Client: The target is an actinomycete protein of the polyketide cyclase/dehydrase/lipid transport family, and I have a 68-residue minibinder for it. Where does it sit?

Target: MCVRTATSNDVAAANSRSAENRSAEVGRSTYPGGVIEIGSRARTLPAPPSVVWRSLVEPRRVGARPWLVLLADEVEPVVLVAEEPSAVVWSSLWPSRPDDRVRFGLVAAGDGGTVLRFTLLTPDGMPDPSKTGHLRRRMNELLFAGLRYSYGQ

Starting binder: DLFEELQYVNAKNITVIQGGKERVYKNVDGWYSKKTKKLMLLAFVGGKEKLFQYPATPDMEVIIEPKQ

In silico complex, binder last:
Amino acid sequence: MCVRTATSNDVAAANSRSAENRSAEVGRSTYPGGVIEIGSRARTLPAPPSVVWRSLVEPRRVGARPWLVLLADEVEPVVLVAEEPSAVVWSSLWPSRPDDRVRFGLVAAGDGGTVLRFTLLTPDGMPDPSKTGHLRRRMNELLFAGLRYSYGQ
Amino acid sequence: DLFEELQYVNAKNITVIQGGKERVYKNVDGWYSKKTKKLMLLAFVGGKEKLFQYPATPDMEVIIEPKQ
């Protein structure tokens, strides 16, 4: 088996280039200013961090595989922070909680995949238990069913 | 070890030669899945992003044309 870089036409075998790495600076429950954590969960996705990162930053890019299927009471997130390939922060999906945030941390899994962690954050105090459960479930469905399956699982 | 050689690339072109066939993928992400032992390619075909999978075999040749 041979992996090589083309230089003009058929050239000798060459090494592949490594993806650029960026430091992850996201920490759970360390966010100052009275922000609290509603929920957090991590799972391994079968794609490398740069691929997962692009899916989170540009879910609606032309021709992209559709994965972010929002409910009628949800709104499109705005990407507030994007640090390739390790971090993304979204605005809230829920109009009733407009100041909530979703923080994503991405770390290479060592098998060609990504450990993706979402963390739901709020400056406004915990929602009631029913709403809390709904928000956590929706994030799991979008990321660990929708996004995960978009990579051929 | 293909994993060490192709951890991840976003390339102008990737050409896969395997089993006497040649295929070219443009504007493509390529990586190796150690778990499934497959070359993974994510490329646009007919304006749609599609996932292609190739089992790693001794006869496989992968030619990468990087972006500038």

Consultant: It lies along the target's N-terminal strand, covers a hydrophobic patch around Pro48 and Val51, and reaches target Gly63, Asp111 and Tyr151. All structures and binding effects here are computed, not measured. Each candidate edits the parent sequence, the best binder so far, and only improvements carry forward.

Client: Do Tyr8 to Phe and Trp31 to Tyr make it a weaker binder?

Consultant: Yes, much weaker in the prediction, with no reliable placement on the target. Both original rings rest against target Pro48 and Val51. Trimming them may leave that patch poorly covered, though either edit could be responsible.

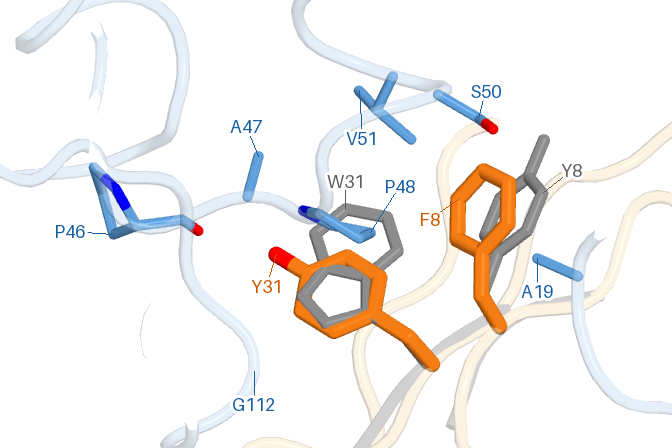
Tyr8 to Phe and Trp31 to Tyr overlaid on the parent's pose near target Pro48 and Val51, with old side chains gray, new ones orange and target residues blue. Each close-up shows one of several predicted models, with close polar atoms joined by dashes; the text counts only contacts that most of the models share.

Client: Which way, if any, would Glu49 to Ile with Ile63 to Glu move binding?

Consultant: Sharply downward, with no dependable complex predicted. Binder Glu49 makes a backbone hydrogen bond to target Gly63, and binder Ile63 lies against target Arg4 and Ala6. Both positions switch polarity, so the blame cannot be divided.

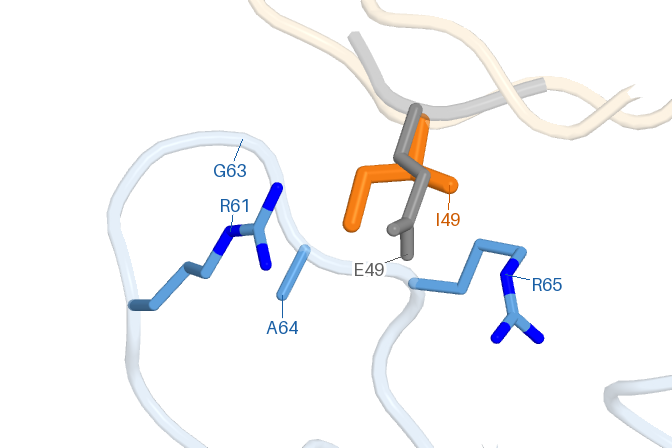
Glu49 to Ile overlaid on the parent's pose near target Arg61 and Gly63.

Client: Pro58 to Arg with Val62 to Glu: gain, loss, or wash?

Consultant: A large predicted loss, leaving the placement uncertain. Binder Pro58 hydrogen-bonds to the target Met1 backbone, while binder Val62 pairs with the target strand and touches its Val3. A charge may fit badly beside that hydrophobic neighbor.

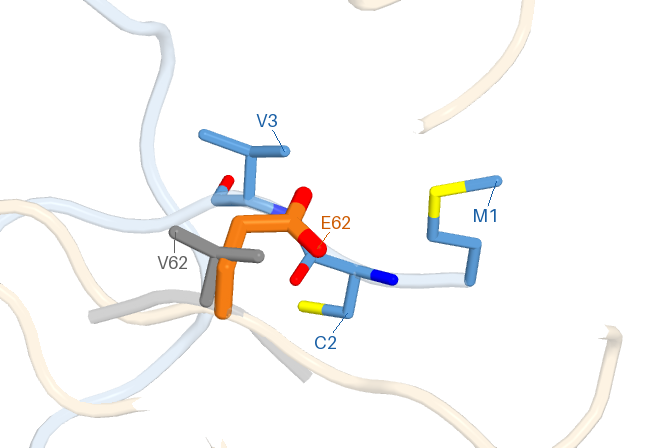
Val62 to Glu overlaid on the parent's pose near target Met1, Cys2 and Val3.

Client: Are Phe3 to Gly and Phe44 to Lys likely to strengthen binding?

Consultant: No, they are predicted to be neutral. Position 3 loses a faint contact with the target's Asp111 loop. Position 44 trades contact with target Gly63 for a hydrogen bond to the target Val62 backbone. Neither ring seems essential.

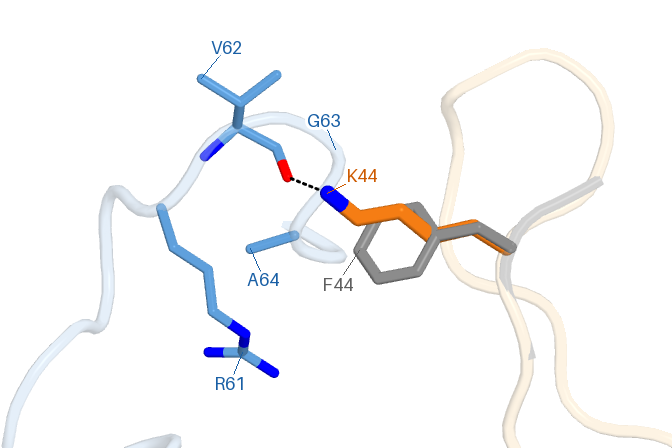
Phe44 to Lys beside target Val62 and Gly63.

Client: What would you expect Glu49 to Asn to do, if anything?

Consultant: I expect much weaker binding, with no convincing bound arrangement. The bond to target Gly63 uses backbone atoms, which Asn also has, so the side chain's length or charge probably matters.

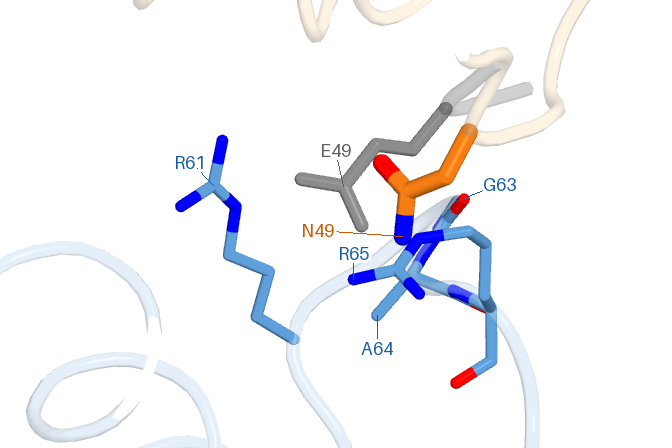
Glu49 to Asn overlaid on the parent's pose near target Gly63 and Arg65.

Client: In the model, do Glu49 to Gln and Leu51 to Gln tighten or loosen the complex?

Consultant: They loosen the modelled complex greatly, leaving it ill-defined. Binder Leu51 sits against target Tyr151, and a polar amide may suit that ring poorly. Position 49 loses its charge too, so the cause stays open.

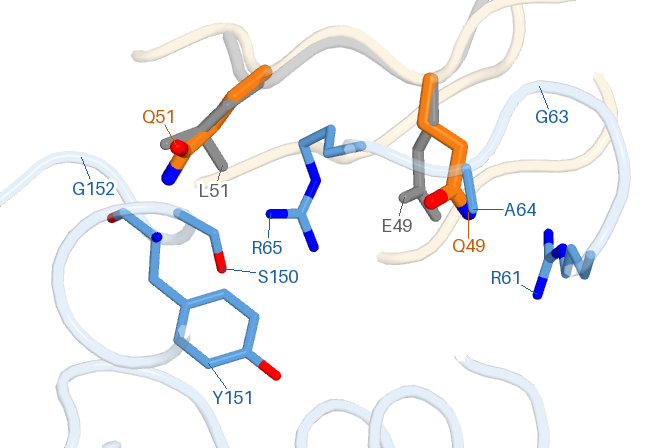
Glu49 to Gln and Leu51 to Gln overlaid on the parent's pose near target Gly63 and Tyr151.

Client: Do Phe3 to Trp and Ala56 to Ser weaken the binder?

Consultant: No, predicted binding is about unchanged. Binder Phe3 grazes the target's Asp111 loop and binder Ala56 touches target Met1, while neither replacement holds a contact. Binder Glu61 also loses its salt bridge to target Arg4, so these contacts appear dispensable.

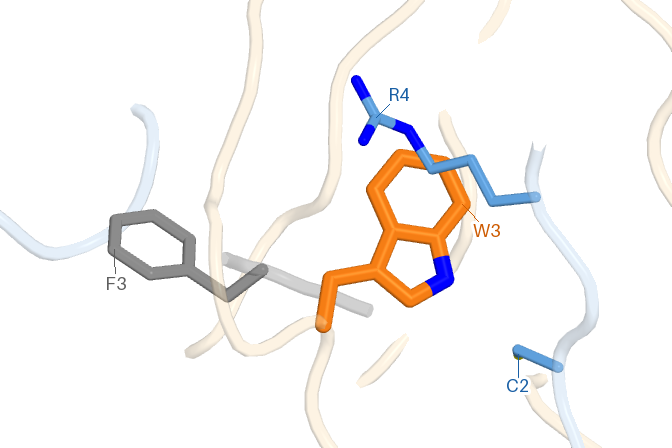
Phe3 to Trp near target Cys2 and Arg4, with the old binder overlaid on the new pose.

Client: In what direction, if any, would Gln7 to Lys move binding?

Consultant: Upward in the prediction, so this becomes the parent sequence. Binder Gln7 has no lasting contact, and Lys only brushes target Pro48, while binder Met60 leaves target Met1. The contacts do not explain the gain.

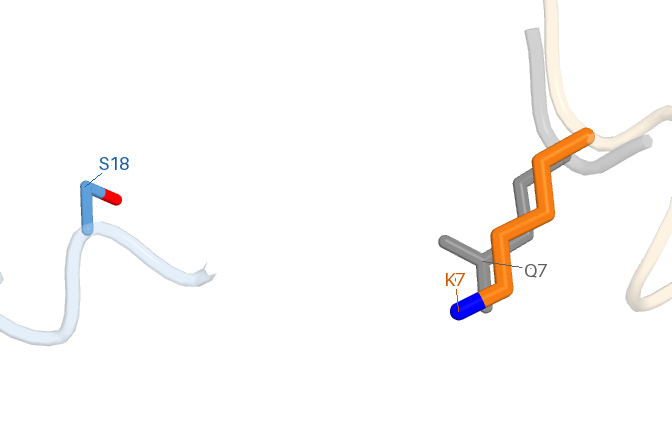
Gln7 to Lys, shown with target Ser18.

Client: A quick check on Lys34 to Glu with Ile64 to Phe: gain, loss, or wash?

Consultant: A predicted loss. Both positions keep their backbone hydrogen bonds, and the Phe adds contact with target Arg4 and Thr5. Placing Glu beside target Asp111 may cause repulsion, though the bulkier ring could also contribute.

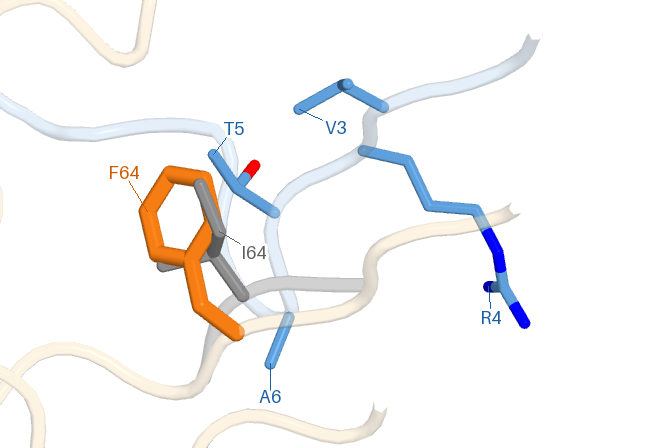
Ile64 to Phe beside target Arg4, Thr5 and Ala6.

Client: Is Ser33 to Asn likely to strengthen binding?

Consultant: Yes, that is the prediction, and it joins the parent sequence. Ser skims target Asp111, whereas Asn also reaches lightly to target Pro46. Binder Trp31 gains a hydrogen bond to that proline's backbone, so the benefit may be indirect.

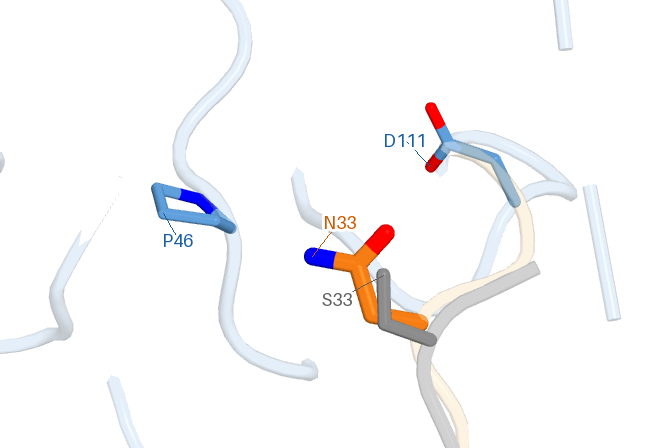
Ser33 to Asn beside target Pro46 and Asp111.

Client: What effect, if any, would you expect from Leu42 to Glu?

Consultant: I expect it to weaken binding severely, with no trustworthy placement. The Leu lightly touches target Val51, Arg54 and Arg65. Nearby arginines might seem to invite an acid, but this position may need to stay hydrophobic, for the interface or the binder's own fold.

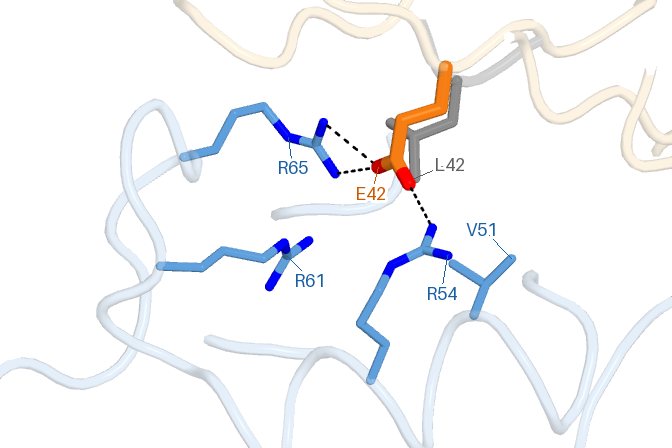
Leu42 to Glu near target Val51, Arg54 and Arg65.

Client: Does Glu49 to Ile alone tighten or loosen the modelled complex?

Consultant: It loosens it greatly, and the model finds no settled arrangement. In this parent sequence, Glu49 forms a salt bridge with target Arg61 and hydrogen-bonds to the target Arg65 backbone. An Ile side chain can do neither, which plausibly explains the loss.

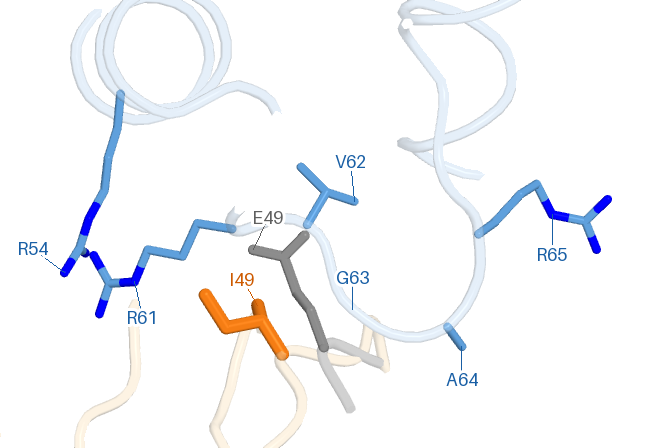
Glu49 to Ile beside target Arg61, Gly63 and Arg65.

Client: Does Leu51 to His make this a weaker binder?

Consultant: Yes, far weaker by prediction, with its placement in doubt. Both His and the earlier Gln are more polar than Leu, suggesting that target Tyr151 prefers a hydrophobic partner.

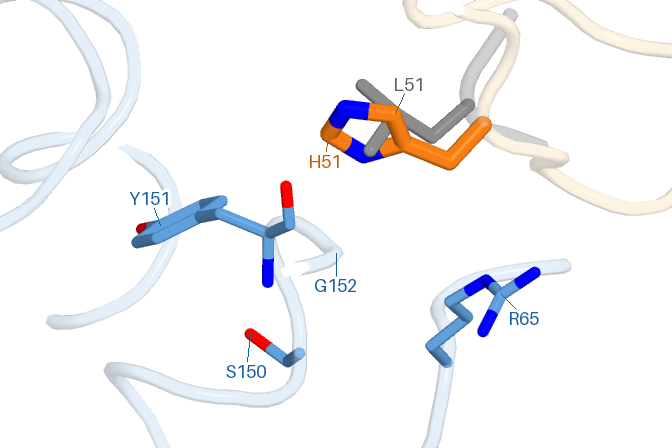
Leu51 to His beside target Tyr151.

Client: Which way, if any, would Phe3 to Tyr with Ala56 to Val move binding?

Consultant: Upward in the model, and both enter the parent sequence. Binder Phe3 has no stable contact by now, but Tyr lies against target Gly110, Asp111 and Gly112. The Val firms up a faint contact with target Met1, and binder Trp31 reaches target Gly112. Better surface coverage may explain the gain, from either edit or both.

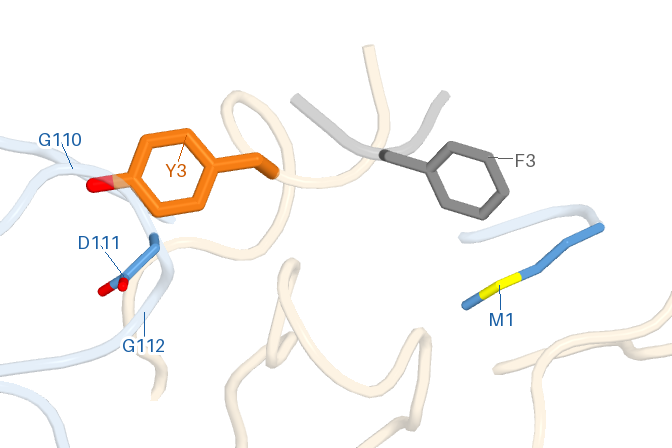
Phe3 to Tyr beside target Gly110, Asp111 and Gly112.

Client: Tyr8 to Arg: gain, loss, or wash?

Consultant: A large computed loss. The Tyr covers target Pro48, Ser50 and Val51, whereas Arg merely grazes Ser50. Binder Trp31 also loses target Gly112. A flexible, charged chain is probably a poor substitute for a ring on this mostly nonpolar patch.

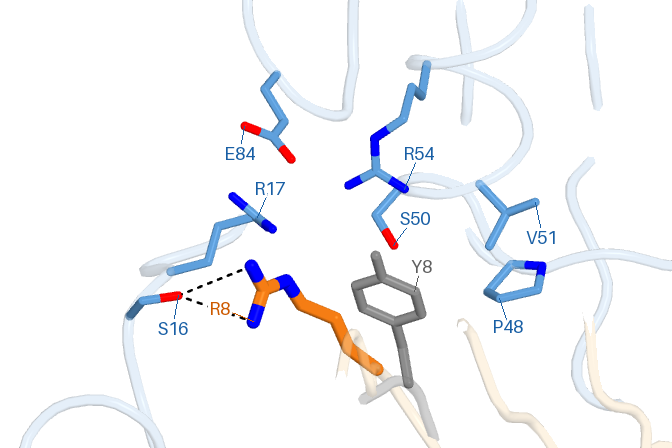
Tyr8 to Arg near target Pro48, Ser50 and Val51.

Client: On this parent sequence, are Glu49 to Ile and Ile63 to Glu likely to strengthen binding?

Consultant: No, they are again predicted to weaken it greatly, with no credible complex. The original residues supply a salt bridge to target Arg61 and contact with target Arg4 and Ala6. Ile at 49 is damaging alone, so this says little about position 63.

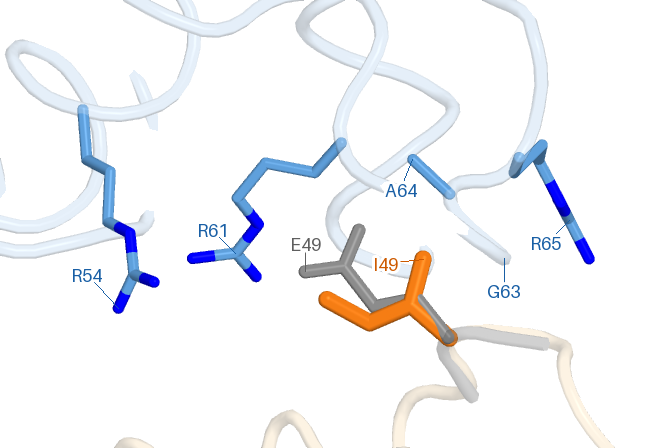
Glu49 to Ile near target Arg54, Arg61 and Gly63.

Client: What would you expect Ile17 to Lys with Glu49 to Gln to do, if anything?

Consultant: I expect stronger binding, and both join the parent sequence. The Gln gives up the salt bridge to target Arg61, keeps the backbone bond to target Gly63 and rests against target Ala64. Position 17 has no persistent contact before or after. The binder also shifts, and its Asp29 loses a salt bridge to target Arg54. Neither edit can take sole credit, but position 49 apparently needs no charge.

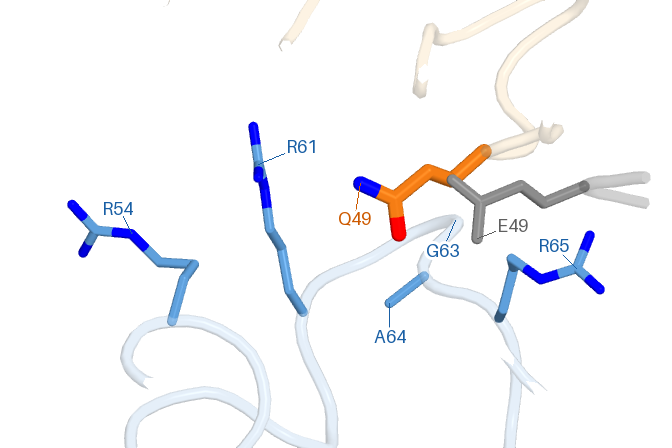
Glu49 to Gln beside target Arg61, Gly63 and Ala64.

Client: In the model, do Glu5 to Pro and Glu65 to Met tighten or loosen the complex?

Consultant: They loosen the modelled complex. Neither Glu holds a contact, while the Pro skims target Val3 and the Met brushes target Ala6 and Ser8. The binder shifts and its Trp31 loses target Gly112, which may outweigh those light additions.

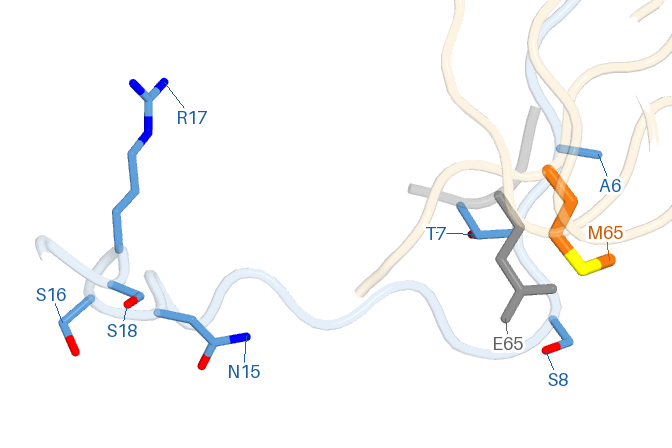
Glu65 to Met near target Ala6 and Ser8.

Client: Which design comes out best overall?

Consultant: The one carrying Phe3 to Tyr, Gln7 to Lys, Ile17 to Lys, Ser33 to Asn, Glu49 to Gln and Ala56 to Val. It is predicted to bind far better than the start, with a confidently modelled interface.

Its sequence: DLYEELKYVNAKNITVKQGGKERVYKNVDGWYNKKTKKLMLLAFVGGKQKLFQYPVTPDMEVIIEPKQ

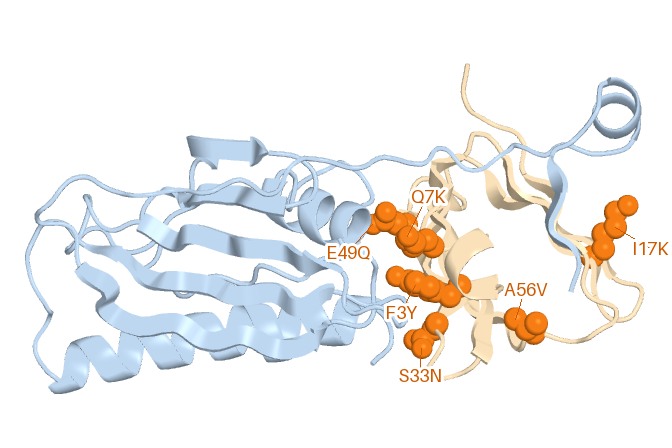
The whole final complex, with the target pale blue, the binder pale orange and side chains that differ from the start as orange spheres.

Client: So what does this target want from a binder?

Consultant: The predictions favor aromatic rings, Tyr8 and Trp31, over target Pro48 and Val51, and hydrophobic Leu51 against target Tyr151. At binder position 49, beside target Gly63, they favor a long polar side chain, Gln or Glu. Binder Tyr3, Lys34 and Lys35 meet the target's Asp111 loop, with Lys35 forming a salt bridge, and binder Val62 bonds to target Arg4 through the backbone.

They disfavor Arg at binder position 8, Glu at 42, Ile or Asn at 49, and His at 51. With less certainty, since these come only in paired edits, they also argue against a smaller ring at 31, Gln at 51, and acids at 34 or 62.